# An antibody Fv against a thiamine-binding protein domain

This site asks a binder to cover exposed aromatic side chains on loops while accommodating the acidic and hydroxyl groups of neighbouring strands. The rings gain from leaving water, whereas the polar groups are costly to bury without partners. The target is a thiamine-binding protein domain-containing protein from Actinomycetota. All structures and binding effects here are model predictions, and experiments might show otherwise.

Target sequence: MADITIEFTIEPFTDGAPGAHVTRAIEAVEALGISVEIGPFGSTVRVDETRAGEVLSALTTAAYANGATHVTIDTEKSASA

Starting Fv: VH: QVQLQESGPGLVKPSETLSLTCTVSGFSISHGPLHWVRQAPGKGLEWLGVIFSGGSTRYNTPFTSRLTISVDTSKNQFSLKLSSVTAADTAVYYCARGFANYFKHWGQGTLVTVSS VL: EIVLTQSPDFQSVTPKEKVTITCRASQSVSKNLHWYQQKPDQSPKLLIKHADELESGIPSRFSGSGSGTDFTLTINSLEAEDAATYYCQQGSLLPATFGQGTKLEIK

Co-folded model of the target and the binder:
Amino acid sequence: MADITIEFTIEPFTDGAPGAHVTRAIEAVEALGISVEIGPFGSTVRVDETRAGEVLSALTTAAYANGATHVTIDTEKSASA
Amino acid sequence: QVQLQESGPGLVKPSETLSLTCTVSGFSISHGPLHWVRQAPGKGLEWLGVIFSGGSTRYNTPFTSRLTISVDTSKNQFSLKLSSVTAADTAVYYCARGFANYFKHWGQGTLVTVSS
Amino acid sequence: EIVLTQSPDFQSVTPKEKVTITCRASQSVSKNLHWYQQKPDQSPKLLIKHADELESGIPSRFSGSGSGTDFTLTINSLEAEDAATYYCQQGSLLPATFGQGTKLEIK
Repeated sequence: MADITIEFTIEPFTDGAPGAHVTRAIEAVEALGISVEIGPFGSTVRVDETRAGEVLSALTTAAYANGATHVTIDTEKSASA
Repeated sequence: QVQLQESGPGLVKPSETLSLTCTVSGFSISHGPLHWVRQAPGKGLEWLGVIFSGGSTRYNTPFTSRLTISVDTSKNQFSLKLSSVTAADTAVYYCARGFANYFKHWGQGTLVTVSS
Repeated sequence: EIVLTQSPDFQSVTPKEKVTITCRASQSVSKNLHWYQQKPDQSPKLLIKHADELESGIPSRFSGSGSGTDFTLTINSLEAEDAATYYCQQGSLLPATFGQGTKLEIK
């Protein structure tokens, strides 16, 4: 049951395809069995609150290991939950 | 409670620079992407550009040479400057917060008329 | 750039009727299609996000469906207060783009 929305933005932005800092971060989250919705202003994950911390750890670690200079994260409990 | 409010002159002369400020309350301006969107009278919505928390900007293609979006974190404000304006730039200008690729929070909008 | 085409441009409707508005994208946007309501002299108001997810505080008579290129906003039993212009917006690719709008008026 997913009740936390995690939205995140990883900088820098590149024209065209996203760089390794983005693709590796998304892969790290997806390796946890969690789908990532990708967009040009940020990406979104919906996850159970007991797993939110592990998602934050995976995405930030992979992003900075692969050249991110800034990671912005917002978390919110779902309004309907 | 997130709130956004636009301010600036309502009348700008052709060839001059349109300058607007958006004051944000209810969250820190350093926590997410902030957008400008405009709507010409009786027309649809047009996305202009975004500034991200780390200072990166992206602009809609027609505006890349004329548009600057910047932030003043000490005032919790971000701004738009659009140079060399013409009558085609007459519109209601909105600031908006979009984080999950949609725009949840919008300012009230401010009409800017470009007229001699 | 992804072009969003709404249909119809205008519809005059009777209260209590079911209303459908469509949005077609020029290429797939997956579920990154969002719907807004705009009343005269007001800013847009988010109704539906991610094609089918109702925003908090929006009446349950509003619903959305679709994925890929074809999307629908439905108002199951129209209320007088629903007279407004409706826009779809894609968030899949820069630049973010909006449909041309669908104006609903009450008969």

Binder residues are marked HC (heavy chain) or LC (light chain), and unmarked residues are the target's. Numbering runs sequentially along each chain. Each candidate is made from the parent sequence, the best design so far.

Initially, HC H35, HC W47, HC V50, HC F52, LC L94 and LC A96 surround F41, while HC N101 hydrogen-bonds to the backbone of F41 and G42. CDR-H2 lies against E11, F13 and H70.

## CDR-H2 and the F41 loop

HC P33T, HC G54T and LC S92W yield a binder predicted to grip the target less firmly than the parent sequence. HC T54 keeps glycine's backbone hydrogen bond to E11, adds another, and rests against E11 and H70. Nearby, HC S53 trades H70 and T72 for E11, and HC S56 loses a hydrogen bond to E11. The rearrangement may cost more than it returns, though no mutation is tested alone.

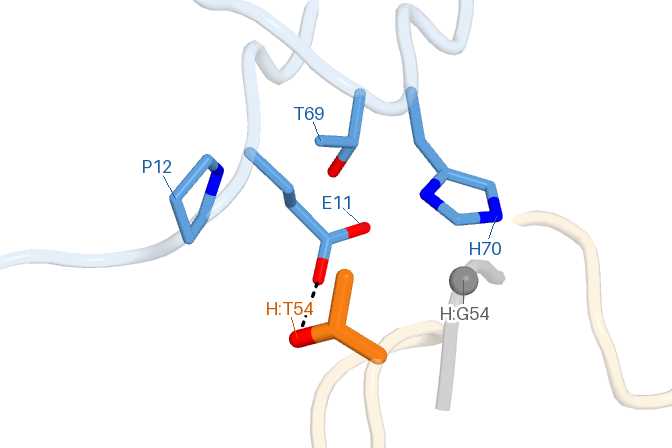
HC G54T beside E11 and H70, with the old side chain gray, the new one orange and target residues blue. Here and below, any dashes link polar atoms that lie close in one sampled model; the text goes by what most predictions agree on, which may be fewer bonds.

Introducing HC F99Y and HC N101H leaves predicted affinity about unchanged, so the parent sequence stays. Tyrosine keeps only E7 from phenylalanine's broad footprint, and histidine leaves the F41 loop for E37. HC A100 gains a backbone hydrogen bond to E7 and contact with G42 and S43, which may compensate.

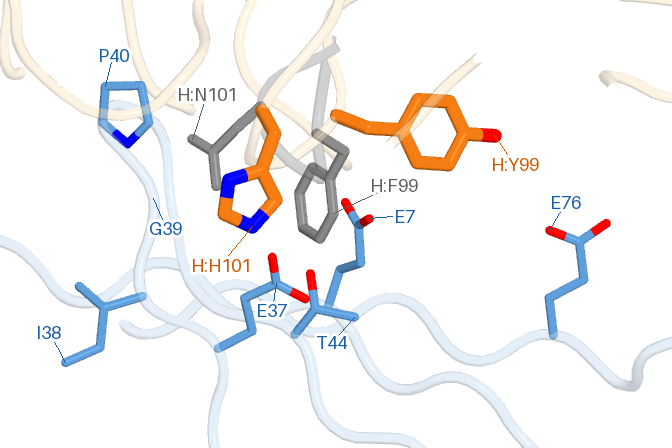
HC F99Y and HC N101H with E7, E37 and G39.

Carrying HC N101H and LC G91A, the binder forms a modelled interaction that roughly matches that of the parent sequence, and neither mutation is kept. Histidine exchanges the loop hydrogen bonds for bonds to T44 and the E37 backbone, while alanine's methyl group reaches F41. Gains and losses plausibly cancel.

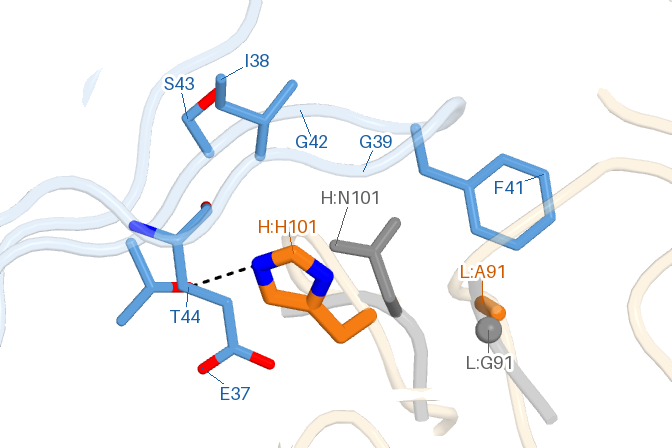
HC N101H and LC G91A with E37, F41 and T44.

HC F52R, HC N101L and LC S92G yield a candidate expected to hold the target far less firmly than the parent sequence. No reliable bound arrangement emerges, so new contacts cannot be read. Possible causes include removing the ring that lies against T9, E11, F13 and F41, and replacing asparagine with a side chain unable to hydrogen-bond.

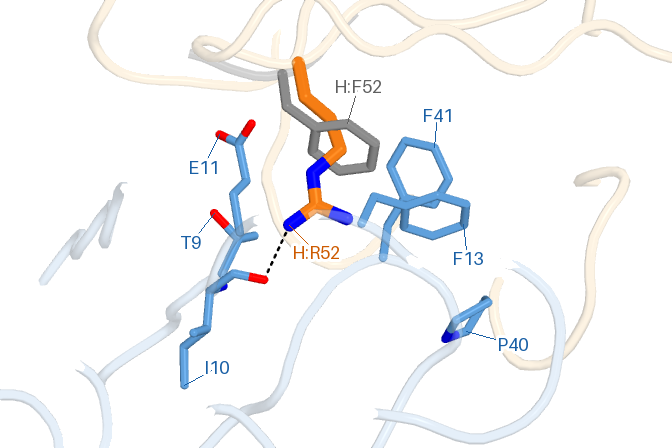
HC F52R with T9, E11, F13 and F41.

Introducing HC G54L, LC S30G and LC G91A increases predicted affinity, and this candidate becomes the parent sequence. Leucine preserves the backbone bond to E11 and lies against E11 and H70, alanine again meets F41, and LC position 30 remains without lasting contact. The added nonpolar packing apparently outweighs hydrogen bonds lost from HC S53 to T72 and HC S56 to E11, although the credit cannot be divided.

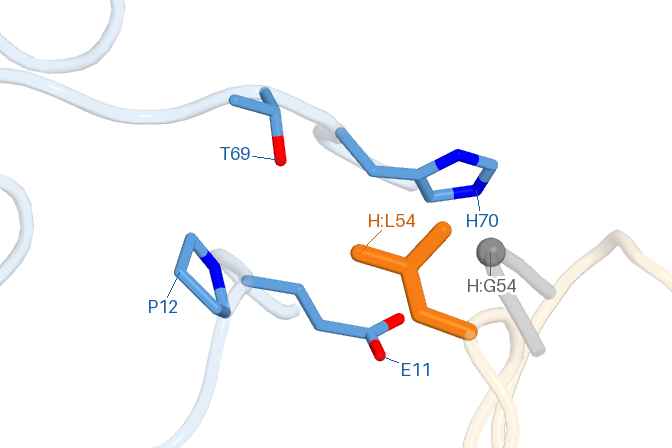
HC G54L with E11, P12, T69 and H70.

## CDR-H3 and its neighbours

Carrying HC N101F and LC L54V, the binder forms an interaction computed to be weaker than that of the parent sequence. Phenylalanine spreads over E37 through P40 and T44 but forfeits the bonds to the loop backbone. LC H50 also loses T44, and LC A96 loses F41. Either side chain at LC position 54 only grazes A79, so disruption by the bulky ring seems the likelier cause.

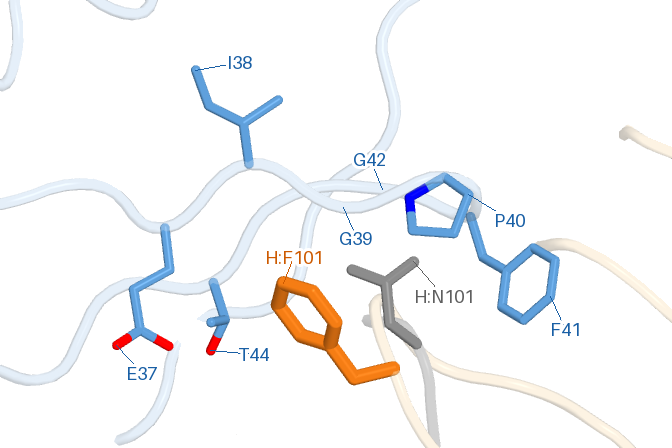
HC N101F with E37, G39, P40, F41 and T44.

HC G32S and HC A100K yield a binder with a looser predicted grip than the parent sequence. Serine loses glycine's faint contact with T72. Where alanine simply touches E7, lysine forms salt bridges with E7 and D74. These attractive-looking contacts do not explain the decline, though stripping water from charges can cost more than pairing them repays.

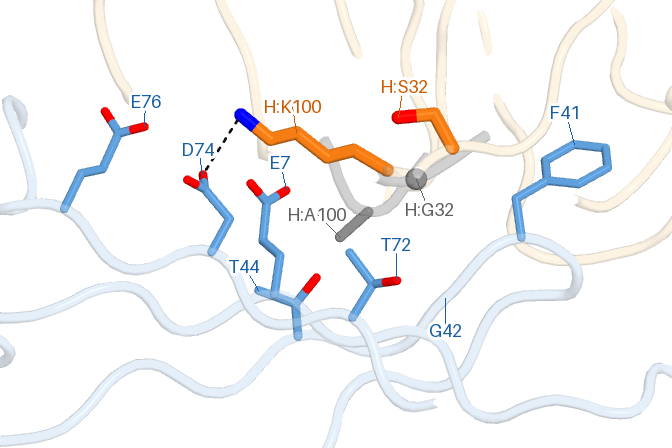
HC A100K and HC G32S with E7, T72 and D74.

Introducing HC F52K and HC S56Y leaves computed affinity much the same, and the parent sequence is retained. Lysine keeps F13 but swaps contact with F41 for a hydrogen bond to the P40 backbone. Tyrosine reaches T14 and D15, where serine only brushes F13. These additions may offset CDR-H2's lost backbone bonds to E11.

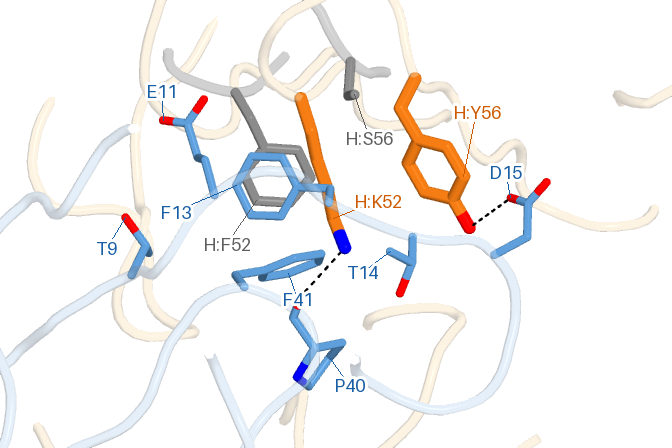
HC F52K and HC S56Y with F13, T14, D15 and P40.

Carrying HC F99R, HC Y102K and LC E53Q, the binder forms a weaker predicted interaction than the parent sequence does. Arginine pairs with D74 and lysine with E7, but both rings' packing against E7 disappears, as does tyrosine's hydrogen bond. Glutamine keeps the bond to T5 while giving up the R46 salt bridge. Again, matching target acids with positive charges appears insufficient.

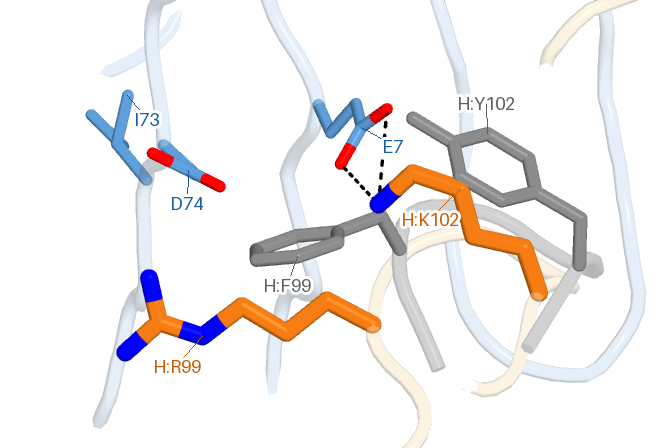
HC F99R and HC Y102K with E7, I73 and D74.

## The light chain and the interface margins

HC F103Y and LC N32D yield a candidate modelled as gripping less firmly than the parent sequence. Tyrosine makes fuller contact with F41, but HC N101 loses its bonds to the loop backbone. Aspartate abandons asparagine's packing and hydrogen bond with E37, plausibly through charge repulsion. Either disturbance could be responsible.

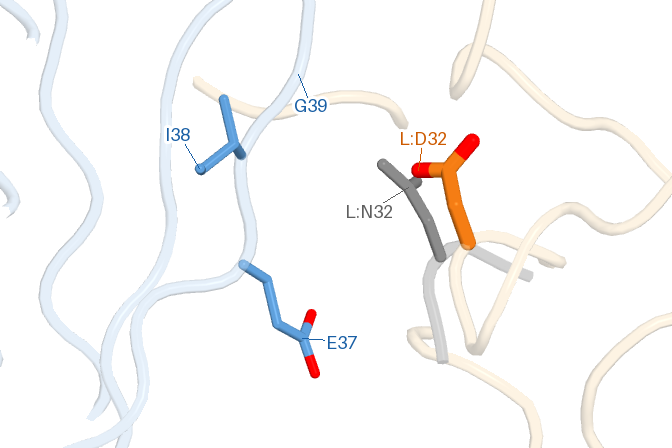
LC N32D with E37, I38 and G39.

Introducing LC E53S and LC S92K leaves expected affinity essentially level, and neither is carried forward. Serine loses the T5 hydrogen bond and R46 salt bridge, while lysine, like the residue it replaces, only skims the area around P40. That salt bridge therefore seems dispensable.

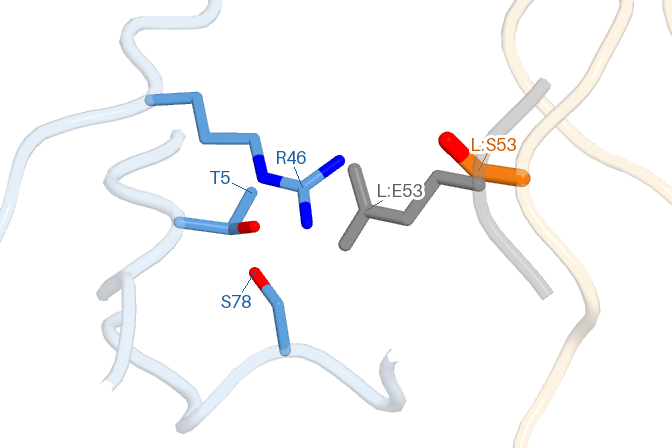
LC E53S with T5, R46 and S78.

Carrying HC P33Q and LC L93E, the binder forms an interaction predicted to be far stronger than that of the parent sequence, which it now replaces. Before and after, HC position 33 only grazes T9 and F41, and LC position 93 only grazes P40. Elsewhere, HC L54 gains P12, HC S56 settles against F13 and HC R58 bonds to the T14 backbone, while HC F99 loses E7. Direct contacts do not explain so large a gain; an indirect adjustment of CDR-H2 is one possibility.

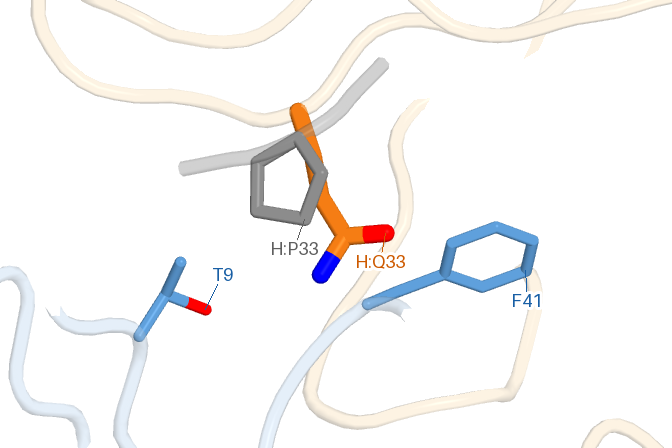
HC P33Q with T9 and F41.

## The heavy-chain loops over the strands

HC F99Y and HC N101H, applied to this parent sequence, yield a binder predicted to grip less firmly. Tyrosine keeps phenylalanine's contact with D74. Histidine leaves the loop backbone for E37 and T44, and LC N32 loses its hold on E37 and I38. The same pair is neutral in the starting design, so its cost seems to depend on the surrounding network.

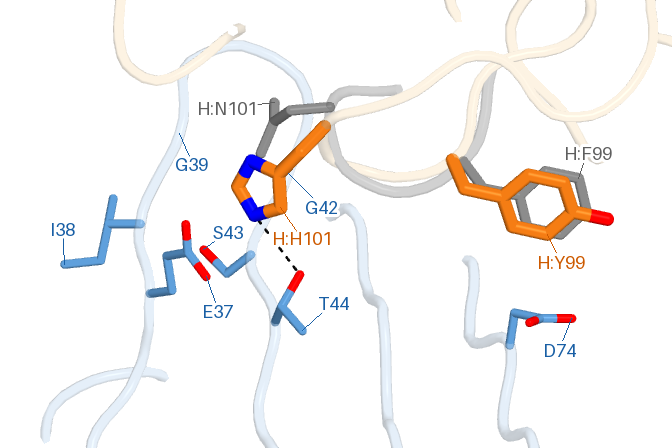
HC N101H and HC F99Y with E37, I38, T44 and D74.

Introducing HC Q33L and HC L54H decreases modelled affinity. HC position 33 stays marginal to T9 and F41. Histidine hydrogen-bonds to H70 but lacks leucine's P12 contact and backbone bond to E11, while HC S53 loses H70 and HC S56 loses F13. A poorer CDR-H2 fit, caused by either mutation, may account for this.

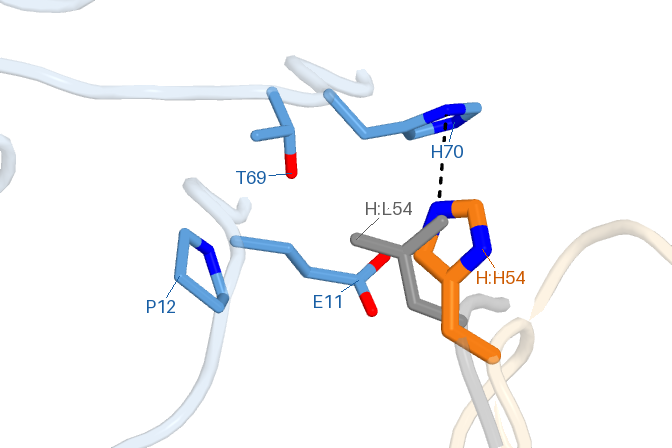
HC L54H with E11, P12 and H70.

Carrying HC L54G and HC F99L, the binder forms a weaker computed interaction than the parent sequence does. Glycine retains the backbone bond to E11 but gives up packing against E11, P12 and H70, and HC S53 also loses H70. HC L99 still meets D74, which points toward the missing side chain at HC position 54 without isolating it.

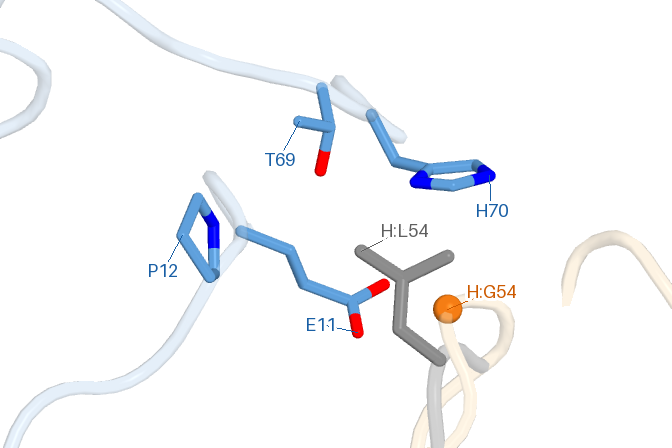
HC L54G with E11, P12 and H70.

## What the site wants from a binder

The best design carries HC P33Q, HC G54L, LC S30G, LC G91A and LC L93E, and is predicted to bind far more strongly than the start.

Final Fv: VH: QVQLQESGPGLVKPSETLSLTCTVSGFSISHGQLHWVRQAPGKGLEWLGVIFSLGSTRYNTPFTSRLTISVDTSKNQFSLKLSSVTAADTAVYYCARGFANYFKHWGQGTLVTVSS VL: EIVLTQSPDFQSVTPKEKVTITCRASQSVGKNLHWYQQKPDQSPKLLIKHADELESGIPSRFSGSGSGTDFTLTINSLEAEDAATYYCQQASELPATFGQGTKLEIK

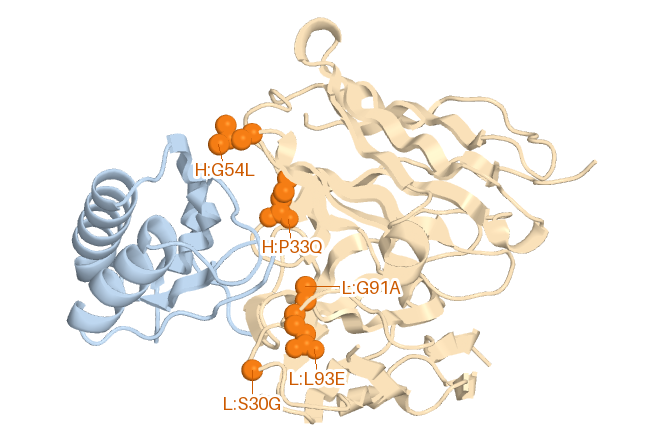
The final complex, with the target pale blue, the binder pale orange and side chains that differ from the start as orange spheres.

The predictions favor a largely nonpolar pocket around F41, built from HC H35, HC W47, HC V50, HC F52, LC A91, LC L94 and LC A96. Beside it they favor small neutral amides: HC N101 for the loop backbone and LC N32 for E37 and I38. Candidates with histidine at HC position 101 at best break even, and those with leucine or phenylalanine fall behind.

Over E11, P12 and H70, designs with leucine at HC position 54 fare better than those with glycine, threonine or histidine. HC Q33 and LC E93 are favored as a pair despite scant direct contact. Along E7 and D74, the preference is for uncharged HC F99, HC A100 and HC Y102, whereas LC position 53 can tolerate serine.

The predictions discourage lysine or arginine at those CDR-H3 positions, an acid facing E37, and bulk that displaces hydrogen bonds to the F41 loop. Because every mutation comes with others, these preferences are firmer for combinations than for single residues.